The target was the YokE-like PH domain-containing protein from Clostridium senegalense.

Target sequence: MASKDILINLAKDDFEKDEEIISIVSGALEKHINGKNTVRAGLVIATNKKIRFISKRFLKIYKDIIEYNVIEDVEVSEEKLGYRIFLKGKIQSFVIEFGECEDINKFISYINNKK

Starting minibinder sequence: NYEKKMIKKAEKYIDELKDKLPKDYTLDEVKEVAEIVIKKFPSLFKKKSKAASYFMVLKIIDNVLEKQ

Modelled complex:
Amino acid sequence: MASKDILINLAKDDFEKDEEIISIVSGALEKHINGKNTVRAGLVIATNKKIRFISKRFLKIYKDIIEYNVIEDVEVSEEKLGYRIFLKGKIQSFVIEFGECEDINKFISYINNKK
Amino acid sequence: NYEKKMIKKAEKYIDELKDKLPKDYTLDEVKEVAEIVIKKFPSLFKKKSKAASYFMVLKIIDNVLEKQ
């Protein structure tokens, strides 16, 4: 399987000076696009600067940014299919499905501190 | 190796599906296909959590859809 290391390195190409990774969730990010709630499997990377999403579909690379200041609330539930993480935003919300994380509490608490 | 061969078989199966998924699929659209693929190719997923299995099958589906 295409490793997390490949995706992490691709995300780092866009990192700002002094930007560092705090926590990573692998899963499927659901977002609203053109009247549909699309989902893409990839990595949701919380850095000290922002949340970055990266996905690679064959040769095509998808990148998204979620700024901490647009997040109003974070909800997490542990389900049979993994973590479901709801990032409630002022204008747009994001859902991570099938989430796996080494330390989910670190991921959630960091976002809560930065929002 | 055997895993690579099984991945190629799964890709061929997905590519031959009658009702193709759009590239911008939703969770509801992909979930049923993902479950069918997991059941049809159990050797690819037998040592994985449910979350890891869904992640892997979505990556396989993504590779097929993006090649088209």
């Amino acid at each position: 399987m295409a490793s997390k290391d490949i995706l992490i390195n691709l995300a780092k190409d866009d990192f700002e000076k002094d930007e560092e990774i705090i926590s990573i969730v692998s899963g499927a990010l659901e977002k609203h696009i053109n009247g549909k709630n699309t989902v893409r499997a990839g990595l949701v990377i919380a850095t000290n600067k922002k949340i970055r999403f990266i996905s690679k579909r064959f040769l095509k690379i998808y990148k998204d940014i979620i700024e901490y200041n647009v997040i109003e609330d974070v909800e997490v539930s542990e389900e049979k299919l993994g973590y479901r993480i709801f990032l409630k935003g002022k204008i747009q919300s994001f859902v991570i499905e099938f989430g796996e994380c080494e330390d989910i509490n670190k991921f959630i608490s960091y976002i809560n501190n930065k929002k | 190796n055997y895993e690579k061969k099984m991945i190629k078989k799964a890709e061929k199966y997905i590519d031959e599906l009658k009702d193709k998924l759009p590239k911008d699929y939703t969770l509801d659209e992909v979930k049923e296909v993902a479950e069918i693929v997991i059941k049809k190719f159990p050797s690819l997923f037998k040592k994985k959590s449910k979350a890891a299995s869904y992640f892997m099958v979505l990556k396989i589906i993504d590779n097929v859809l993006e090649k088209q």

All structures and outcomes described here came from computational predictions assessed at the binding interface, and none was measured.

Asp24→Asn + Leu58→Met + Glu66→Lys in the binder made the modelled interaction much weaker, so the starting design stayed as the incumbent. On helix 4, Met58 reached beyond target Ala41 to Ala28, Val39 and Arg40. However, loop residue 24 traded a salt bridge with target Lys36 for a hydrogen bond to Arg40, and residue 66 left target Arg57 and Lys60 for Phe58. Removing acids beside these basic residues may have outweighed the added packing.

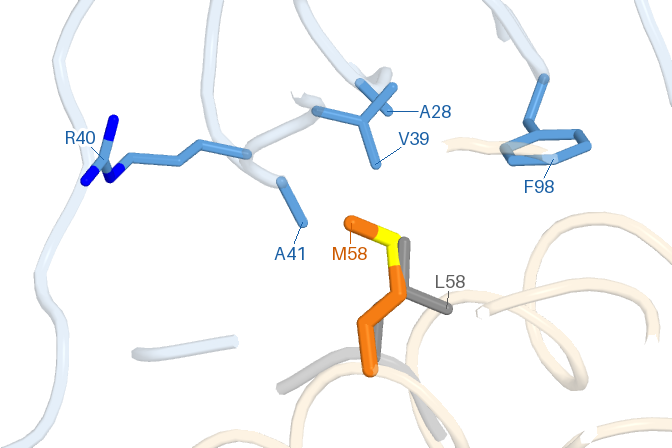
Leu58→Met is shown near target Ala28, Val39, Arg40 and Ala41, with the old side chain gray, the new one orange and target residues blue. Throughout, dashed lines are the polar contacts of just the one model drawn; a bond that most other predictions lack is treated as absent in the text.

With Asp15→Glu + Lys59→Gln + Ile60→Met, the modelled interaction got stronger, and this variant became the incumbent. On helix 4, Lys59 had hydrogen-bonded to the backbone of target Lys56; Gln59 instead bonded to the backbone of target Ala2 and lay against Met1. Binder Met60 only grazed that methionine, and residue 15 on helix 1 had no lasting target contact. The neutral amide at 59 was the likeliest contributor, though it was not tested alone.

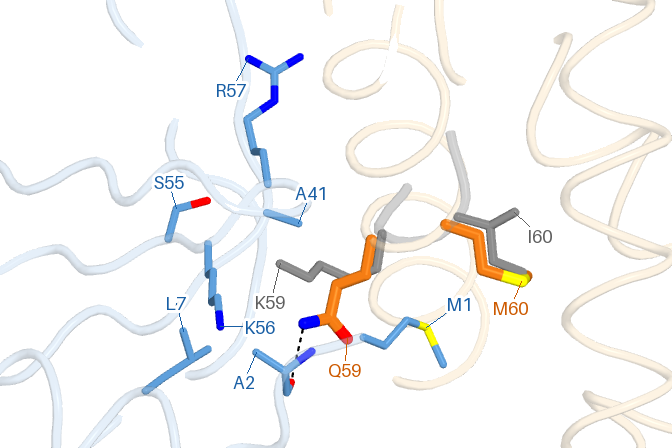
Lys59→Gln + Ile60→Met is shown with target Met1, Ala2, Ala41 and Lys56.

Thr26→His + Ser49→His weakened the modelled interaction greatly and was dropped. In the binder's loops, Thr26 had rested against target Lys36 and Asn37, and Ser49 had hydrogen-bonded to target Glu100. Imidazole rings may have fitted poorly where small hydroxyl side chains had been, but the variant had no reliable pose in which to check.

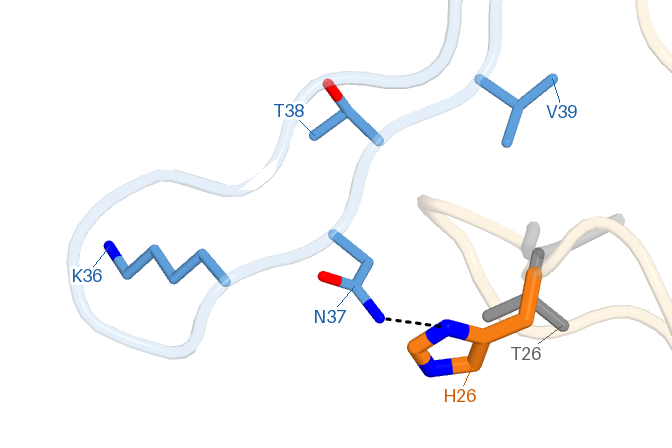
Thr26→His is shown beside target Lys36, Asn37, Thr38 and Val39.

The modelled interaction also became much weaker with Lys31→Arg + Phe55→Leu + Asp62→Ser. In the incumbent, Lys31 on helix 2 touched target Phe98. On helix 4, Phe55 covered target Ser26, Gly27, Ala41 and Gly42, and Asp62 formed a salt bridge with target Arg57. The variant could not be placed with confidence, and losing either the ring or the charge was a plausible cause.

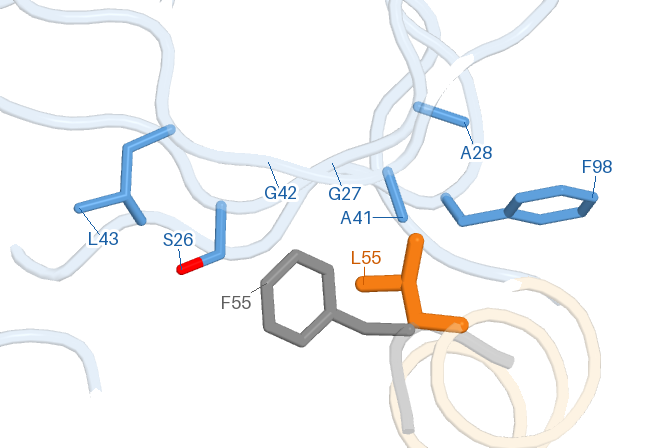
Phe55→Leu is shown over target Ser26, Gly27, Ala41 and Gly42.

Tyr25→Ile + Ala51→Val gave a far weaker modelled interaction and an uncertain pose. Loop residue Tyr25 had leaned on target Val39, their backbones joined by a hydrogen bond, while Ala51 on helix 4 sat against target Phe98. Both replacements branch close to the backbone, which might have disturbed the loop or crowded the helix.

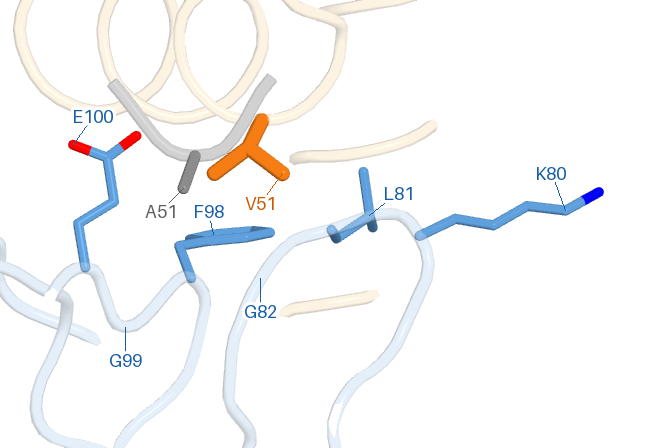
Ala51→Val is shown near target Leu81, Phe98 and Glu100.

Thr26→Gln + Phe55→Leu + Gln59→Glu left the modelled interaction much weaker than the incumbent's. Gln26 kept only a faint contact with target Asn37. Leu55 shifted from target Ser26 and Gly42 toward Ala28 and Phe98, and Glu59, lacking a side-chain donor, lost the hydrogen bond to target Ala2. The backbone pairing of binder Tyr25 with target Val39 also gave way to a different hydrogen bond. With so much rearranged, no single edit could be blamed.

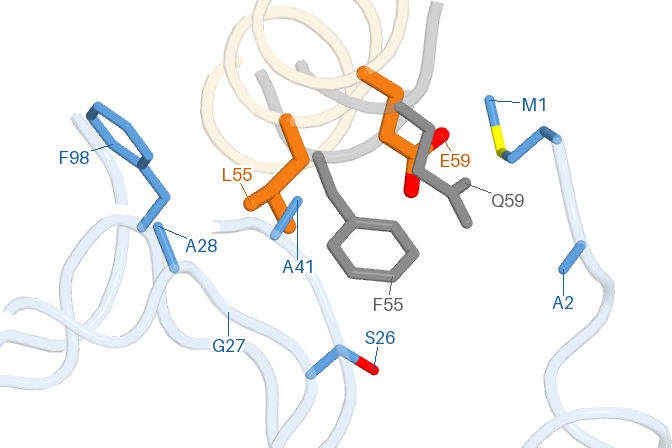
Phe55→Leu + Gln59→Glu is shown with target Met1, Ala2, Gly27, Ala41 and Phe98.

After Tyr25→Phe + Tyr54→Leu + Phe55→Glu, the modelled interaction was far weaker, with no dependable pose. Tyr54 on helix 4 had lain against target Leu81 and Phe98. The variant removed that ring and the hydroxyl of binder Tyr25, and put a charge where Phe55 had covered small, uncharged target residues. Burying a carboxylate there would probably be costly.

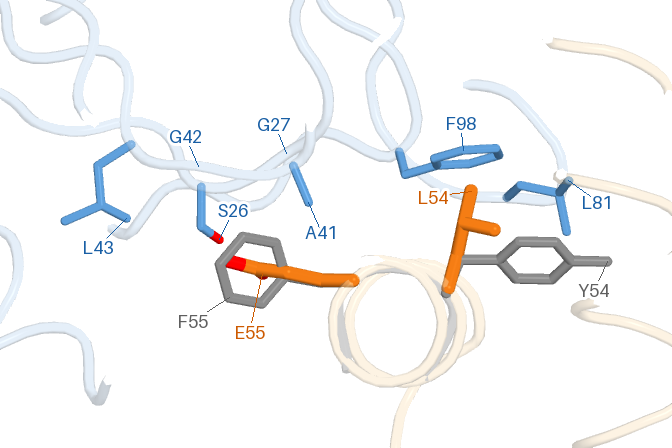
Phe55→Glu + Tyr54→Leu is overlaid on the incumbent's pose near target Gly27, Ala41, Leu81 and Phe98.

Tyr2→Asp + Tyr54→Phe + Gln59→Ala sharply weakened the modelled interaction. Residue 2 on helix 1 had no persistent target contact, and Phe54 retained the packing against target Leu81 and Phe98. Ala59 lost the hydrogen bond to target Ala2 and scarcely reached Met1, which binder Met56 also stopped packing against. The visible losses thus centred on position 59, although the other edits could have contributed.

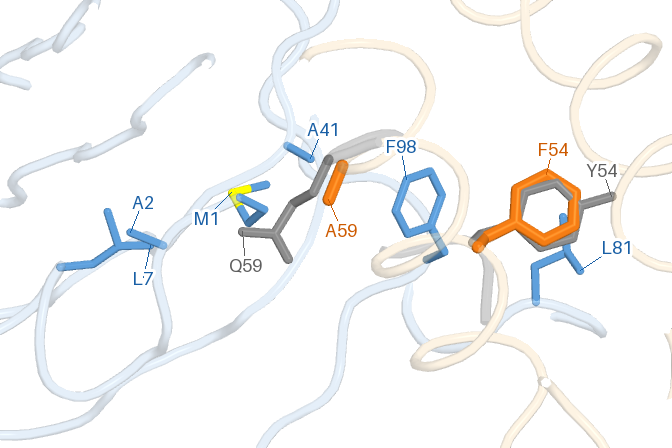
Tyr54→Phe + Gln59→Ala is shown with target Met1, Ala2, Leu81 and Phe98.

A much weaker modelled interaction followed Ser49→Met + Ala51→Leu + Leu58→Phe. The edits removed the hydroxyl that bonded to target Glu100 and enlarged side chains already touching target Phe98. Overcrowding was a reasonable inference, but the predicted placement was too uncertain to confirm it.

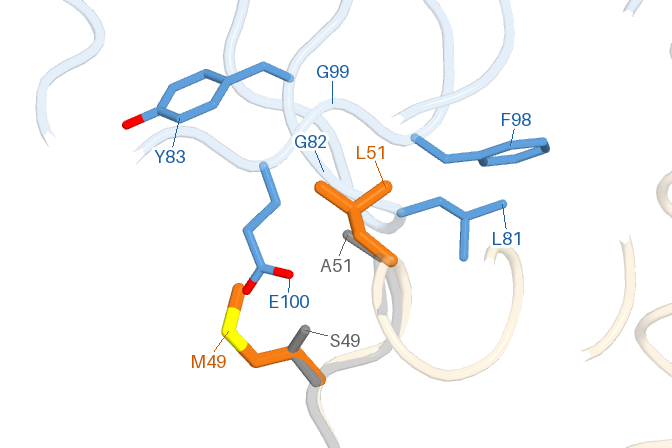
Ala51→Leu + Ser49→Met is overlaid on the incumbent's pose beside target Leu81, Phe98 and Glu100.

Ser43→Lys + Lys46→Ala + Leu58→Ala strengthened the modelled interaction, and all three edits were carried forward. Positions 43 and 46 on helix 3 had no stable target contact before or after. Leu58 had pressed against target Ala41 and Phe98, whereas Ala58 only brushed Ala28 and Ala41.

Elsewhere, binder Leu27 gained packing against target Ala28 and a hydrogen bond from its backbone to target Glu30. The backbone of binder Tyr25 bonded to target Asn37 and gave up its pairing with Val39. Binder Lys23 lost its hydrogen bond to target Arg57, and binder Thr26 left target Lys36. A smaller residue at 58 may have let the binder settle differently, though that edit was not isolated.

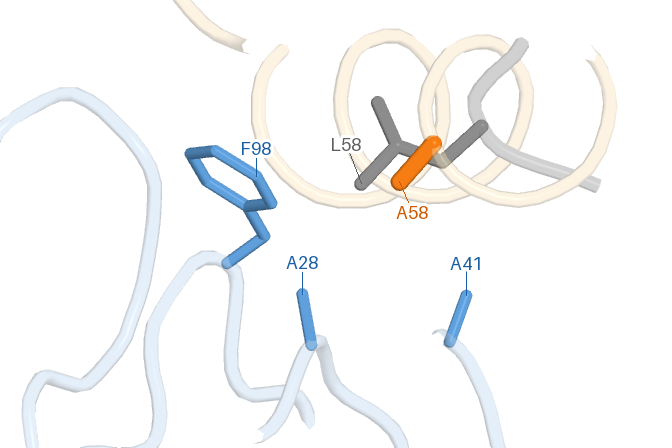
Leu58→Ala is shown near target Ala28, Ala41 and Phe98.

With Lys20→Leu + Glu29→Asp, the modelled interaction got stronger again, giving a new incumbent. Neither position 20 on helix 1 nor position 29 on helix 2 consistently touched the target in either form, so the contacts did not explain the gain.

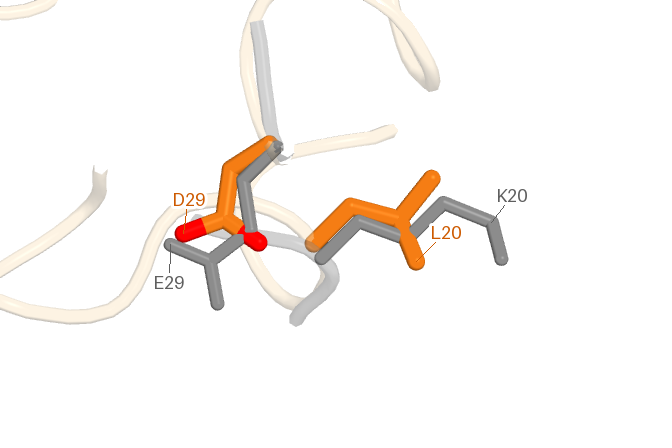
Lys20→Leu + Glu29→Asp is shown, with no target residue close enough to draw.

Val30→Ala + Ser49→Ala + Phe55→His made the modelled interaction far weaker and left the pose unresolved. Val30 on helix 2 had contacted target Phe98, and Ser49 had bonded to target Glu100. Alanine offered less reach and no hydroxyl, while histidine made the ring at 55 smaller and more polar. Any of these could have mattered.

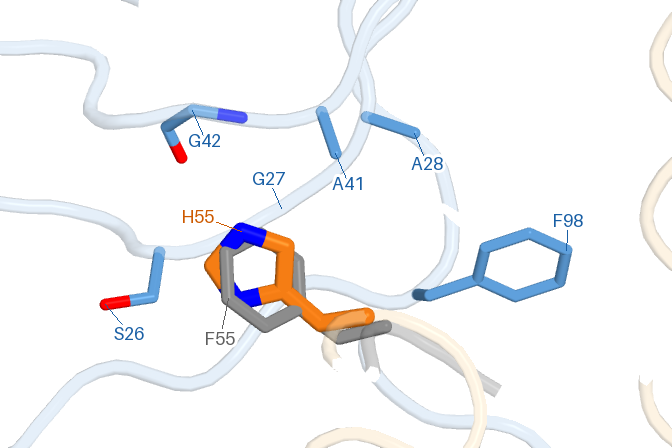
Phe55→His is shown over target Ser26, Gly27, Ala41 and Gly42.

The modelled interaction got weaker with Met56→Ile + Glu66→Asp, and the incumbent was kept. On helix 4, residue 56 just skimmed target Met1 in both forms. Glu66 had nestled among target Arg57, Phe58, Lys60 and Tyr62, forming a salt bridge with Arg57 and a hydrogen bond to Tyr62. Asp66 hardly reached target Arg57 and Lys60, suggesting that the charge needed glutamate's extra length.

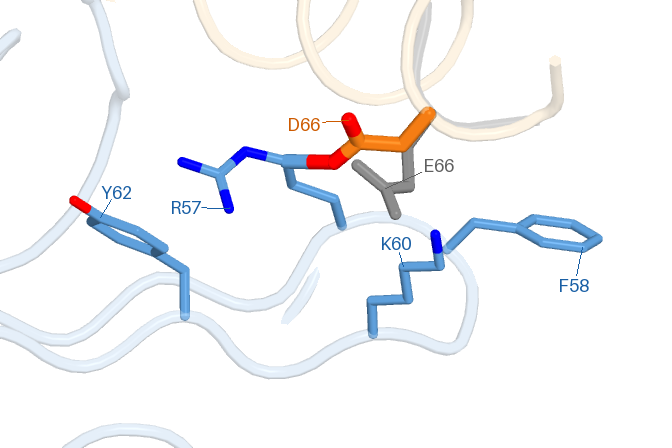
Glu66→Asp is shown among target Arg57, Phe58, Lys60 and Tyr62.

Thr26→Ile + Ala52→Lys + Gln59→Phe greatly weakened the modelled interaction. In the incumbent, Thr26 made only light contacts, Ala52 on helix 4 grazed target Glu100, and Gln59 lay against target Met1 and Ala41. Phenylalanine may have been too bulky at 59, but without a trustworthy pose this remained conjecture.

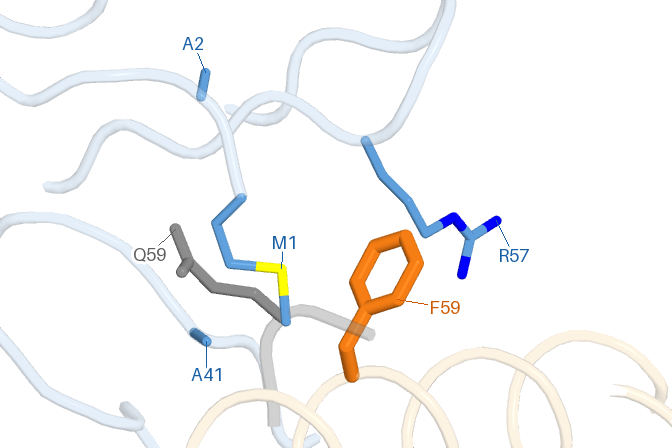
Gln59→Phe is shown near target Met1, Ala2, Ala41 and Arg57.

Tyr54→His + Phe55→His + Gln59→His produced a much weaker modelled interaction and no convincing placement. These helix 4 positions had faced largely nonpolar target residues, including Leu81, Phe98, Ala41 and Met1. Polar imidazoles probably covered that surface less well than the larger rings at 54 and 55 had.

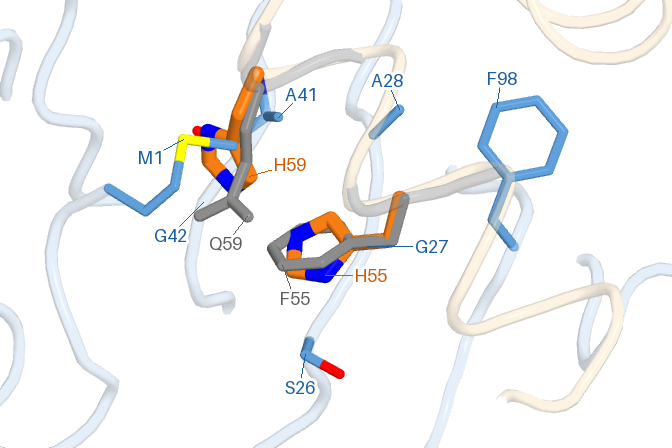
Phe55→His + Gln59→His is overlaid on the incumbent's pose with target Met1, Gly27, Ala41 and Gly42.

With Thr26→Lys + Ala51→Ser + Asp62→Asn, the modelled interaction became far weaker and the pose unreliable. Asp62 had contacted target Arg40, hydrogen-bonded to the backbone of Ala41 and formed a salt bridge with Arg57. Asparagine kept the shape without the charge, a plausible loss. Adding a positive charge at 26, or a hydroxyl at 51 beside target Phe98, could also have hurt.

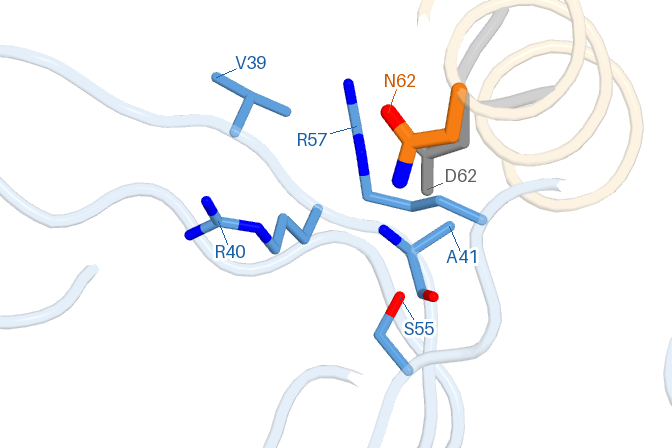
Asp62→Asn is overlaid on the incumbent's pose beside target Arg40, Ala41 and Arg57.

Asp24→Asn + Tyr54→Phe + Asp62→Glu made the modelled interaction much weaker, despite the conservative chemistry. Asp24 had only brushed target Asn37, and Phe54 had preserved its packing in an earlier variant. Suspicion therefore fell on the longer acid at 62, although the pose was uncertain and that earlier variant had also fared badly.

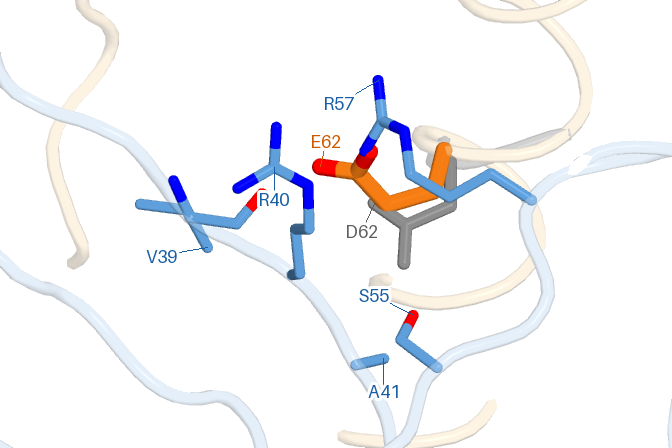
Asp62→Glu is overlaid on the incumbent's pose near target Arg40, Ala41 and Arg57.

The modelled interaction was far weaker with Thr26→Leu + Phe55→Leu, and the incumbent stood. No reliable pose emerged. Leucine probably could not match the flat ring of Phe55 over target Gly27 and Gly42. Still, every variant that edited either 26 or 55 had done poorly, so their effects could not be separated.

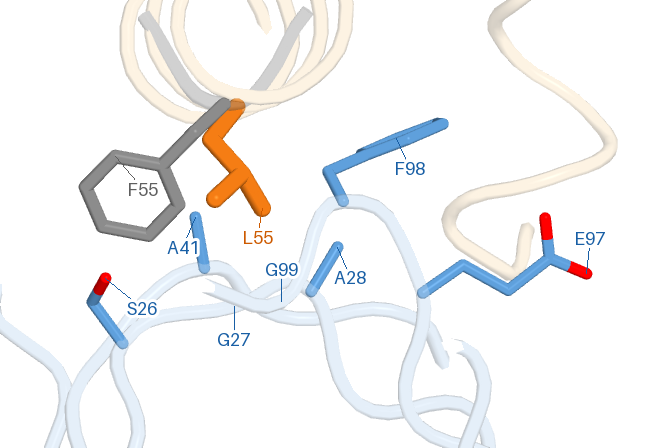
Phe55→Leu is overlaid on the incumbent's pose with target Ser26, Gly27, Ala41 and Phe98.

The best design overall carried Asp15→Glu + Lys20→Leu + Glu29→Asp + Ser43→Lys + Lys46→Ala + Leu58→Ala + Lys59→Gln + Ile60→Met. Its modelled interaction was much stronger than the starting design's, and its interface was predicted with confidence.

Final sequence: NYEKKMIKKAEKYIEELKDLLPKDYTLDDVKEVAEIVIKKFPKLFAKKSKAASYFMVAQMIDNVLEKQ

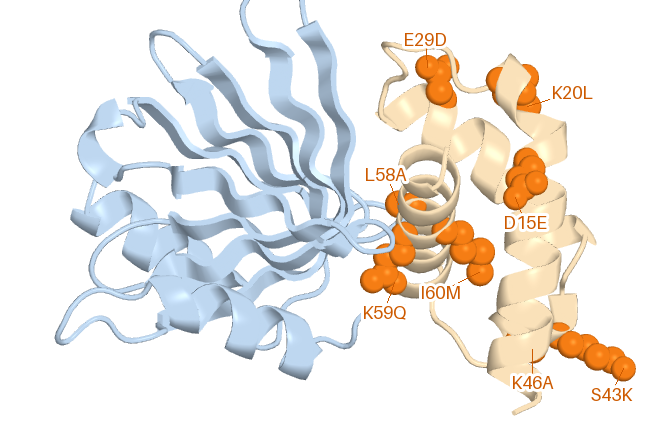
The whole final complex is shown with the target pale blue, the binder pale orange and side chains that differ from the start as orange spheres.

The predictions favored an interface carried mainly by binder helix 4. It presented a flat, nonpolar Phe55 to the strand residues Ser26, Gly27, Ala41 and Gly42 of the target, an aromatic Tyr54 to target Leu81 and Phe98, and a neutral Gln59 to target Met1 and Ala41, with small side chains at 51 and 58. Further along, a short acid at 62 and a longer one at 66 both paired with target Arg57, while binder Asn63 and Lys67 engaged target Phe58.

Outside that helix, the favored design held Tyr25 against target Asn37 and Val39, gathered binder Leu27, Val30 and Lys31 around target Phe98, and paired Lys31 with target Glu97. It kept small hydroxyl side chains at 26 and 49, the latter bonding to target Glu100.

The predictions disfavored replacing the rings at 54 and 55, adding bulk at 26, 49, 51 or 58, exchanging Gln59, and changing the charge or length of the acids at 62 and 66. Because every variant combined edits, each of these preferences remained an inference.